# Nanobody substitutions at the interface with ubiquitin-related modifier 1

Target, ubiquitin-related modifier 1: MSDDATIPITIEFSGGLEILFANQKKYNLSLPTKDESGEPATVAFLVRYLCDHIMKDPRKELFVLDDTVRPGILVLINEADWELEGEDKYQVQKDDHIMFVSTLHGG

Starting nanobody, numbered sequentially along the chain: QVKLEESGGGLVQAGGSLRLSCAASERLSSDAAMAWFRQAPGAEREFVAVIVGEDDETYYADSVKGRFTISRDNAKVTVYLQMNNLKREDTAVYFCAVREVEYDGGRLSSKYYWGQGTQVTVSS

The two are predicted to dock like this:
């Protein structure tokens, strides 16, 4: 059986960031395994996916700056700081839990 | 550069309590996040707790929720971790971290500053 099209992951938003996502803090997603160019899905792709498919608020700049997670947002990949995992180049894995924590409040 | 100094680590019996402190060398911005991470031997450094924003919103790893409490002083110079009902799996070096937003070449960026760590050992 092939399930290469998507993988299950959990996304969590905190620190007011959930306002951009219909005030829902936790999402169980089926993330495509390949990005727009056919390369393996990374956190960079995940962030674009969240903006394009999940975000309900037009203020993308509160989540993304310069094609990456806005400075001031803590990114935890399975309870590890993403700086330890390669930041936005981390290849997303099945059953990953990725948390975004921000001090942003709709500014 | 911000420098962080942890204190309060030590040896404690299972079920006991310990309070960690971390002092920043200078006042932090209102956007600063202050956090605790821990690293057991042979493991990756893992998230424990974070306190963010002017309202001191807090978030915890599932493994410590209900047992640990992060707080900080009004000047946001010192962050604390109150650890209650300690278990053997809580044994680790605990690191204080601060996330600061900086201008870097005219653009905003963020960087973690890490303390040197304080050892917590929980005995039976």
């Amino acid at each position: 059986m092939s399930d290469d099209a998507t993988i299950p992951i959990t996304i969590e938003f905190s620190g007011g960031l959930e306002i951009l996502f219909a005030n829902q803090k936790k999402y169980n997603l089926s993330l495509p395994t390949k990005d727009e160019s056919g390369e393996p899905a990374t956190v960079a792709f995940l962030v674009r996916y969240l903006c394009d498919h999940i975000m309900k608020d037009p203020r993308k700049e509160l989540f993304v700056l310069d094609d990456t997670v806005r400075p001031g947002i803590l990114v935890l990949i399975n309870e590890a700081d993403w700086e330890l995992e390669g930041e936005d180049k981390y290849q997303v894995q099945k059953d990953d839990h990725i948390m975004f924590v921000s001090t942003l409040h709709g500014g | 550069q911000v420098k962080l100094e942890e204190s309060g680590g030590g040896l404690v019996q299972a079920g006991g309590s310990l309070r960690l402190s971390c002092a920043a060398s200078e006042r932090l911005s209102s956007d600063a996040a202050m956090a605790w991470f821990r690293q057991a031997p042979g493991a990756e450094r893992e998230f424990v707790a974070v306190i963010v924003g002017e309202d001191d919103e807090t978030y915890y790893a599932d493994s410590v929720k209900g047992r640990f409490t992060i707080s900080r002083d009004n000047a946001k110079v010192t962050v604390y971790l109150q650890m209650n009902n300690l278990k053997r799996e809580d044994t680790a070096v605990y690191f204080c971290a601060v996330r600061e937003v900086e201008y870097d070449g005219g653009r905003l960026s963020s960087k973690y500053y890490w303390g040197q760590g304080t050892q917590v050992t929980v005995s039976s």

All structures and effects on binding described here are computed predictions, not laboratory measurements.

## CDR1 and the target's strands

The first design carries A33I in CDR1, where the binder's Ala33 has no stable contact with the target. It ranks higher than the starting nanobody and becomes the template, the running best on which further substitutions are made. Ile33 rests against target Leu74 and Val101, and the larger side chain probably covers a nonpolar strand surface that alanine cannot reach. Nearby, binder Glu57 replaces Tyr59 in hydrogen bonding to the target's Gly15 backbone and forms a salt bridge with target Lys25.

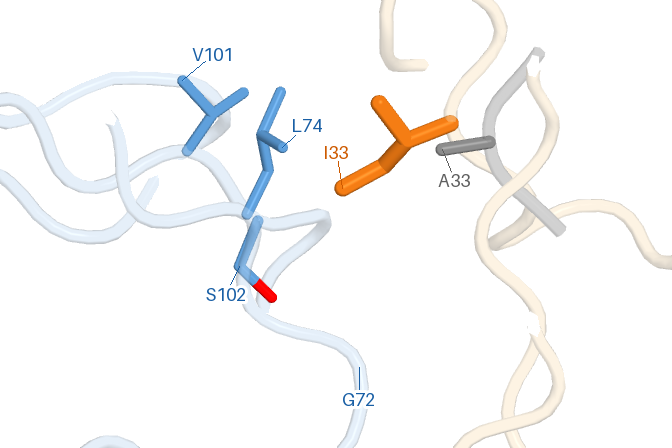
A33I, with the old side chain in gray, the new one in orange, and target Gly72, Leu74, Val101 and Ser102 in blue. Only one of the repeated predictions is pictured each time, with dashes for its possible hydrogen bonds; the description keeps to bonds found in a majority of the models.

## CDR3 and the surface from target Pro71 to Glu83

Y112W enlarges a CDR3 tyrosine that only grazes target Glu83. Predicted affinity is lower, and Tyr112 stays. The tryptophan meets target Leu74 and hydrogen bonds to Asp81, but binder Arg99 loses its salt bridge to that aspartate and binder Phe37 loses contact with target Leu76. The bulky ring may disturb more than it adds.

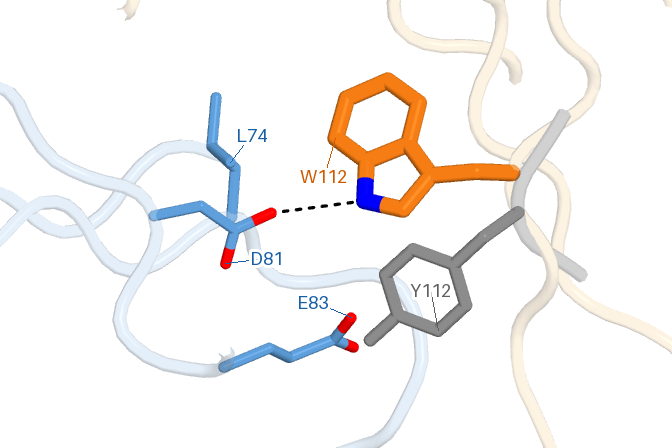
Y112W beside target Leu74, Asp81 and Glu83.

R99L removes the CDR3 arginine that forms salt bridges with target Asp81 and Glu83. The result is a predicted gain, and Leu99 joins Ile33 in the template. The leucine lies against target Gly72 and Leu74, while binder Leu108 reaches target Pro71. Burying nonpolar surface here appears to be worth more than the arginine's charge pairs, which must compete with water.

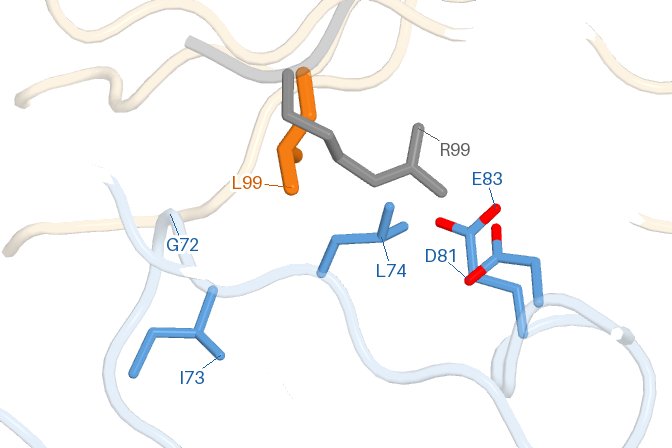
R99L with target Gly72, Ile73, Leu74, Asp81 and Glu83.

In CDR3, Ser110 hydrogen bonds to the backbone of target Gly72, and S110D exchanges it for aspartate. This design scores below the template. Asp110 keeps a hydrogen bond to that backbone and contacts target Pro71 and Gly72, but binder Leu108 parts from target Leu65 and Pro71. A charged group may be costly to hold against this uncharged stretch of loop.

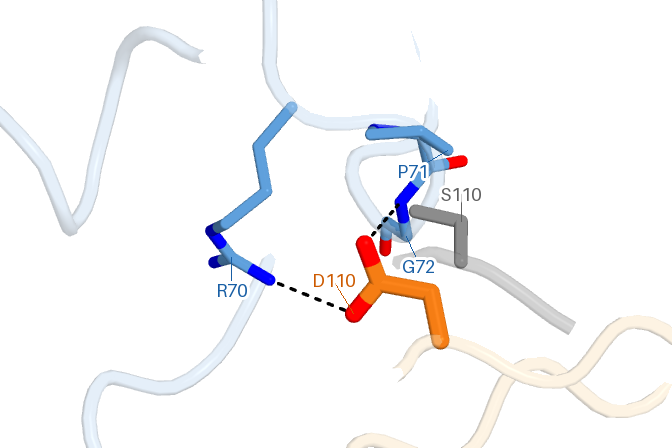
S110D near target Arg70, Pro71 and Gly72, with the old binder superposed on the new pose.

## CDR1 and CDR2 around target Thr103

I33G strips away the CDR1 side chain that covers target Leu74 and Val101. The predicted effect is negative, so isoleucine is retained. Gly33 only brushes target Thr103, and binder Glu57 loses its bonds to target Gly15 and Lys25. New contacts from binder Asp31 and Val50 do not make up the difference. With both alanine and glycine ranking below isoleucine, this position seems to need nonpolar bulk.

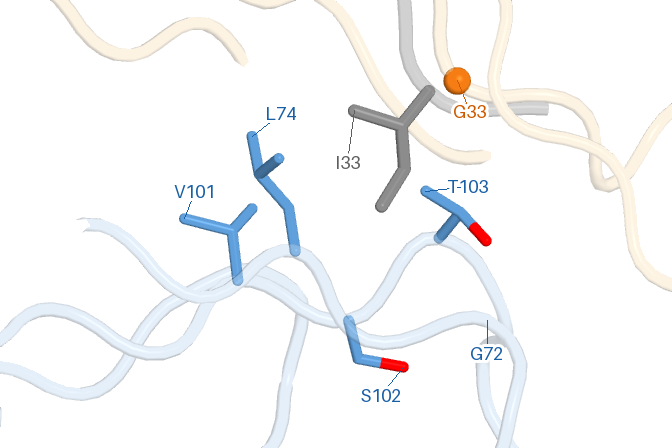
I33G opposite target Leu74, Val101, Ser102 and Thr103.

E54P places proline in CDR2 at a glutamate with no lasting target contact. The ranking is essentially unchanged, and the substitution is not adopted. Pro54 also stays clear of the target, which may explain why neither the lost charge nor the stiffer backbone registers.

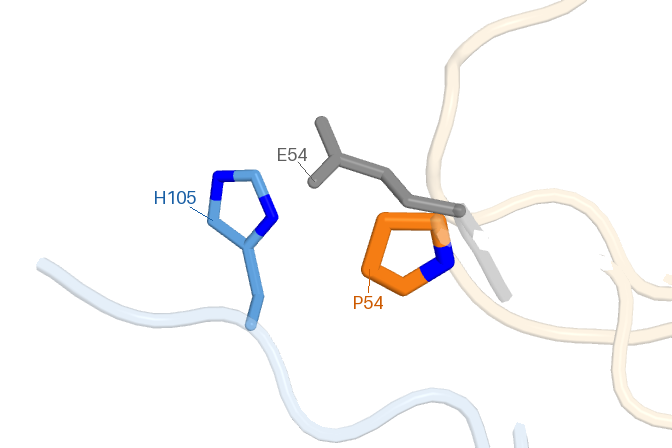
E54P with target His105.

V52N puts a polar amide in place of the CDR2 valine that sits against target Val101 and Thr103. A large predicted loss follows. Asn52 makes only glancing contact with target Gly15 and Thr103. Although similar to valine in size, it probably gives up close nonpolar packing without finding hydrogen bond partners in return.

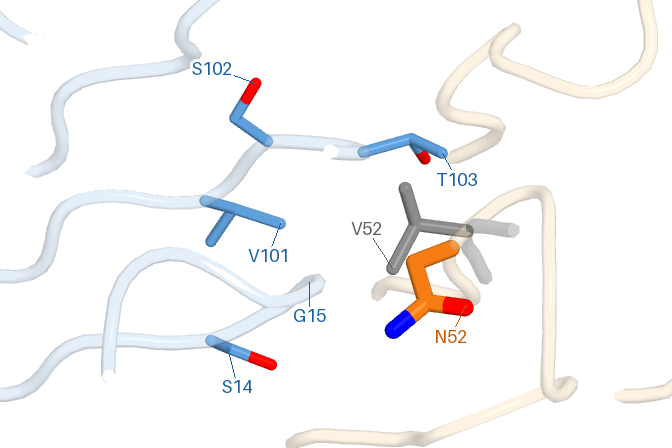
V52N among target Ser14, Gly15, Val101 and Thr103.

## CDR2 and CDR3 across the strands and flanking loops

Y112Q replaces the CDR3 tyrosine, which in the current template leans on target Glu83. The design scores level with the template and is not carried forward. Gln112 hydrogen bonds to target Asp81, while binder Ile33 and Leu99 add contacts and binder Leu108 leaves target Leu65. The aromatic ring appears dispensable, but a neutral hydrogen bond brings no evident advantage.

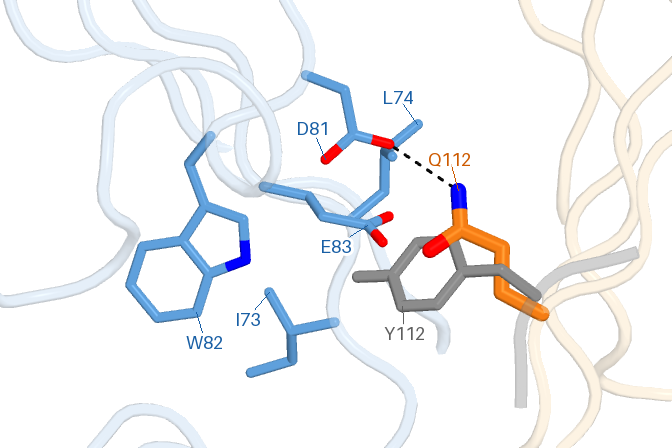
Y112Q near target Leu74, Asp81, Trp82 and Glu83.

V52F introduces an aromatic ring where the binder's valine meets target Val101 and Thr103. Predicted affinity is far lower. Phe52 touches target Ser14, Gly15 and Val101 but not Thr103, and binder Glu57 loses its hydrogen bond to the Gly15 backbone. Taken with V52N, this suggests a site that needs a side chain both nonpolar and compact.

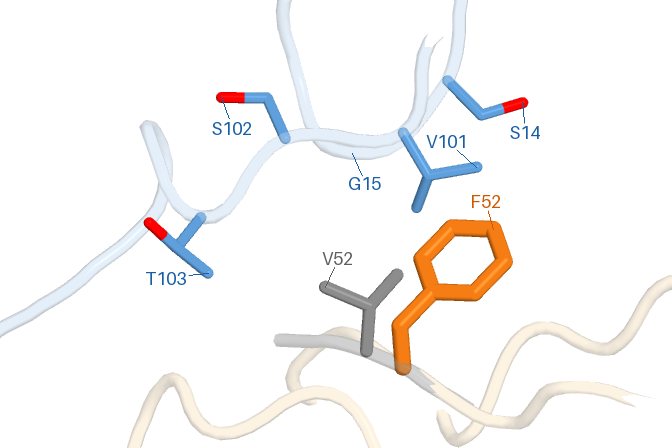
V52F facing target Ser14, Gly15, Val101 and Thr103.

With L99S, a small hydroxyl side chain replaces the CDR3 leucine lying on target Gly72 and Leu74. This design ranks far lower than the template. Ser99 keeps only a faint contact with Gly72 and none with Leu74, supporting the inference that leucine's value lies in covering this nonpolar patch.

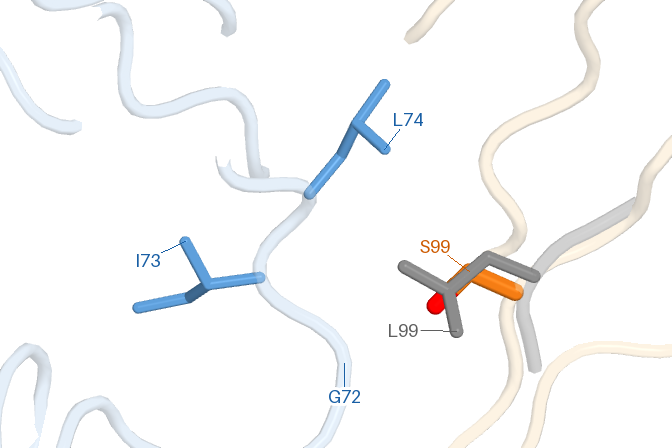
L99S with target Gly72, Ile73 and Leu74.

S109P alters a CDR3 serine at the fringe of target Pro71. The outcome is a predicted loss. Pro109 is just as peripheral, but its neighbors change: binder Ser110 loses its hydrogen bond to target Gly72, and binder Leu108 loses target Leu65. Proline's restricted backbone may shift the loop away from the shape that supports those contacts.

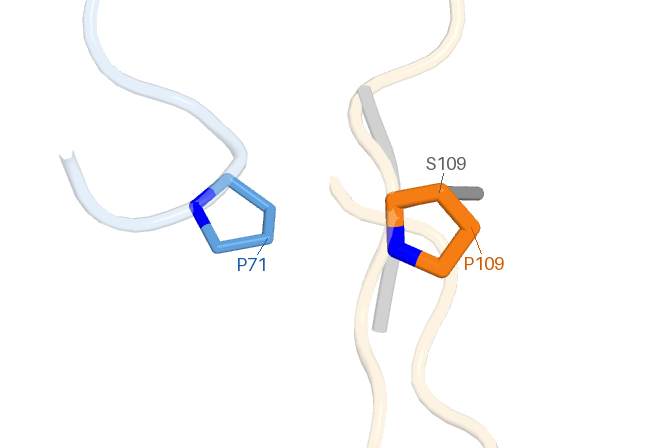
S109P next to target Pro71.

V50D brings a negative charge to a CDR2 position where valine lightly touches target Leu74. The design scores far below the template. Its placement on the target cannot be predicted reliably, so no new contacts can be assigned. One possible explanation is that a carboxylate would have to shed water beside a nonpolar surface with no partner to compensate.

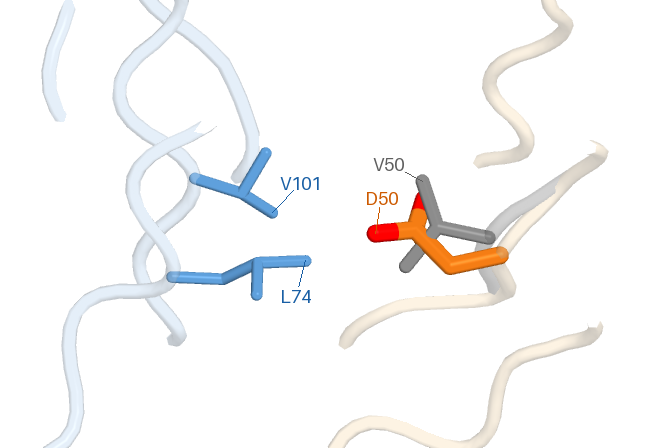
V50D near target Leu74 and Val101, with the variant superposed on the earlier design's pose.

Y112W now recurs in a template containing Leu99, with binder Tyr112 resting on target Glu83. It again ranks lower. Trp112 contacts target Leu74 and Asp81, this time without a hydrogen bond. Since there is no Arg99 salt bridge left to disrupt, the large ring itself may be a poor match for this acidic edge.

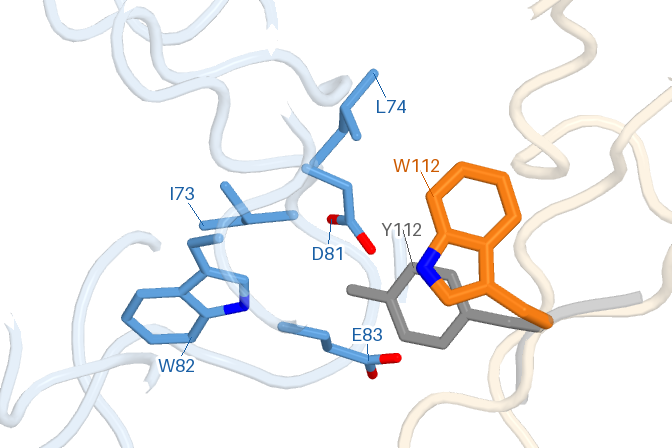
Y112W with target Ile73, Leu74, Asp81, Trp82 and Glu83.

## The target's Ser14 strand and acidic edge

Y59F removes the hydroxyl from a CDR2 tyrosine that contacts target Met99. Predicted affinity is about the same, and the template keeps tyrosine. Phe59 retains the Met99 contact and also meets target Ser14, so the hydroxyl seems to contribute little.

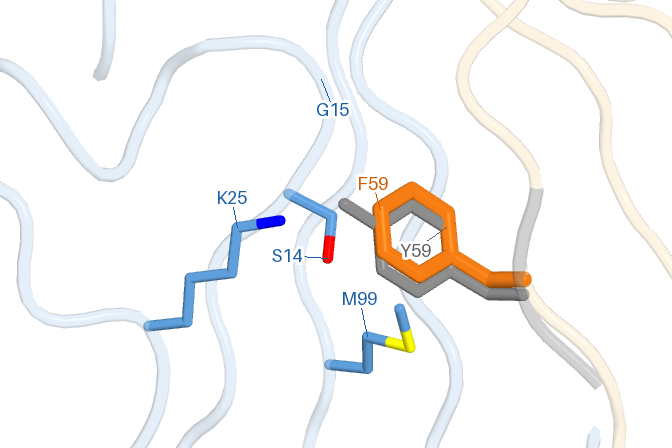
Y59F beside target Ser14, Gly15, Lys25 and Met99.

Y112K exchanges the CDR3 tyrosine against target Glu83 for a flexible, positively charged side chain. The predicted effect is positive, and Lys112 enters the template. It forms salt bridges with target Asp81 and Glu83, while binder Leu99 gains contact with target Ile73. Complementary charge is the likely reason, as neither glutamine nor tryptophan improves on tyrosine. Lysine engages the acids once paired with binder Arg99, leaving position 99 to cover the nonpolar patch.

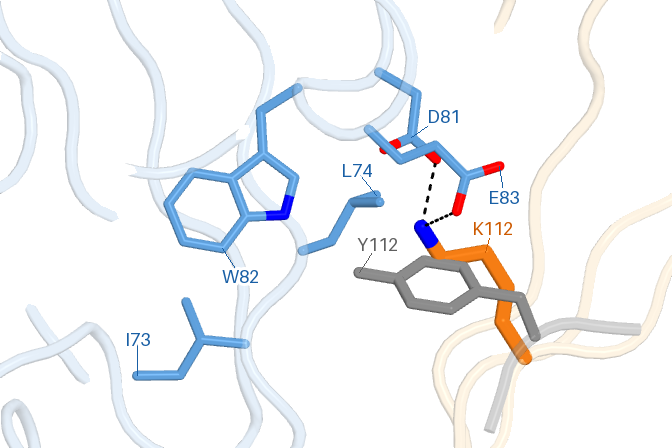
Y112K facing target Leu74, Asp81, Trp82 and Glu83.

## The CDR3 and CDR2 flanks

E100V changes a CDR3 glutamate that has no persistent contact with the target. The predicted effect is neutral, and Glu100 remains. Val100 makes no stable contact either, suggesting that added hydrophobicity does little where the side chain does not meet the target.

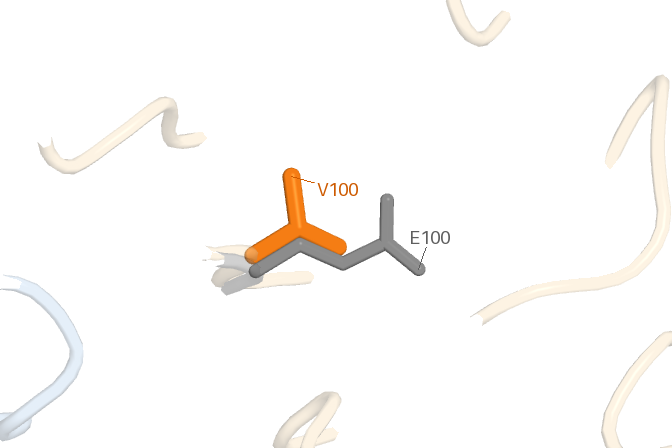
E100V, with no target residue near enough to be drawn.

S110V replaces the CDR3 serine that touches target Pro71 and hydrogen bonds to the Gly72 backbone. The design scores below the template. Val110 contacts both residues but has no hydroxyl for that bond, and binder Leu99 loses contact with target Gly72 and Ile73. Because aspartate also falls short despite keeping a hydrogen bond, the position probably suits a group that is small, neutral and polar.

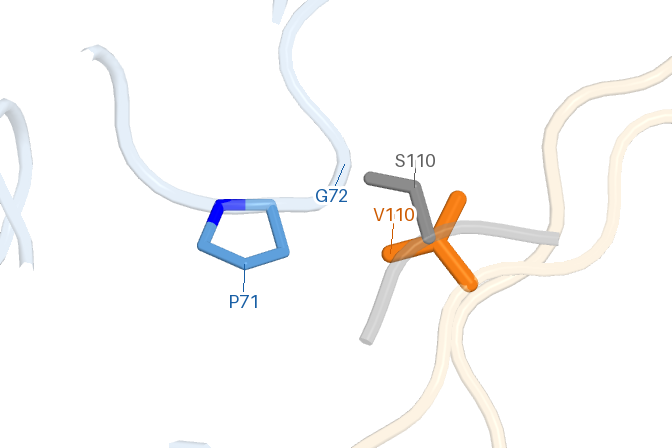
S110V against target Pro71 and Gly72.

Y59G deletes the CDR2 side chain that, in this template, contacts target Ser14 and Met99 and hydrogen bonds to Lys25. The design ranks about level with the template and is not adopted. Gly59 has no stable target contact, and binder Asp31 loses target Thr103. A new hydrogen bond from binder Glu57 to target Ser14 may compensate in part, but the contacts do not fully explain this tolerance.

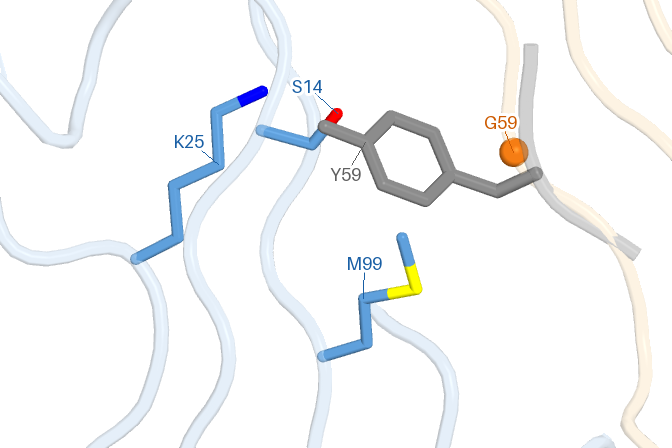
Y59G with target Ser14, Lys25 and Met99.

## The whole interface

The best design combines A33I, R99L and Y112K. It ranks far higher than the starting nanobody, and its interface is predicted with confidence.

Final sequence: QVKLEESGGGLVQAGGSLRLSCAASERLSSDAIMAWFRQAPGAEREFVAVIVGEDDETYYADSVKGRFTISRDNAKVTVYLQMNNLKREDTAVYFCAVLEVEYDGGRLSSKKYWGQGTQVTVSS

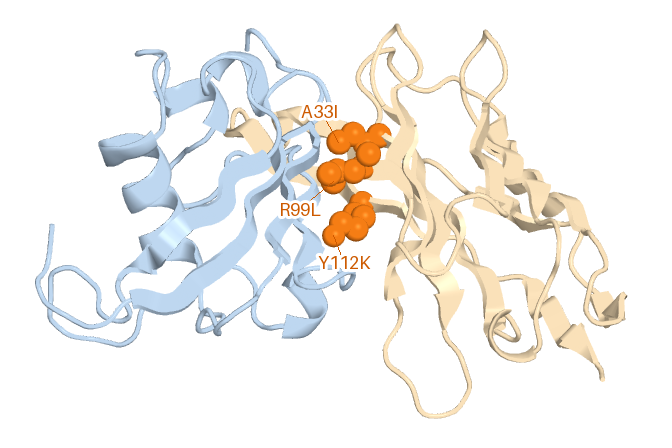
The final complex, with the target in pale blue, the binder in pale orange, and side chains that differ from the start as orange spheres.

The predictions favor a binder that covers the target's surface around Leu74 and Val101 with well-fitted aliphatic side chains: isoleucine at binder position 33, compact valine at 52 and leucine at 99. At the edges they favor a positive charge at binder position 112, facing target Asp81 and Glu83, and serine at 110, bonded to the target's Gly72 backbone. Framework Phe37 and Phe47 contact target Leu76 in the final model, although no substitution tests their importance. Binder positions 54, 59 and 100 tolerate the substitutions tried, with no predicted gain.

The largest predicted losses come from aspartate at binder position 50, asparagine or phenylalanine at 52, and serine at 99, which argues against polarity or excess bulk in the nonpolar center. The predictions also disfavor glycine at 33, proline at 109, aspartate or valine at 110, and tryptophan at 112, even where these create new contacts.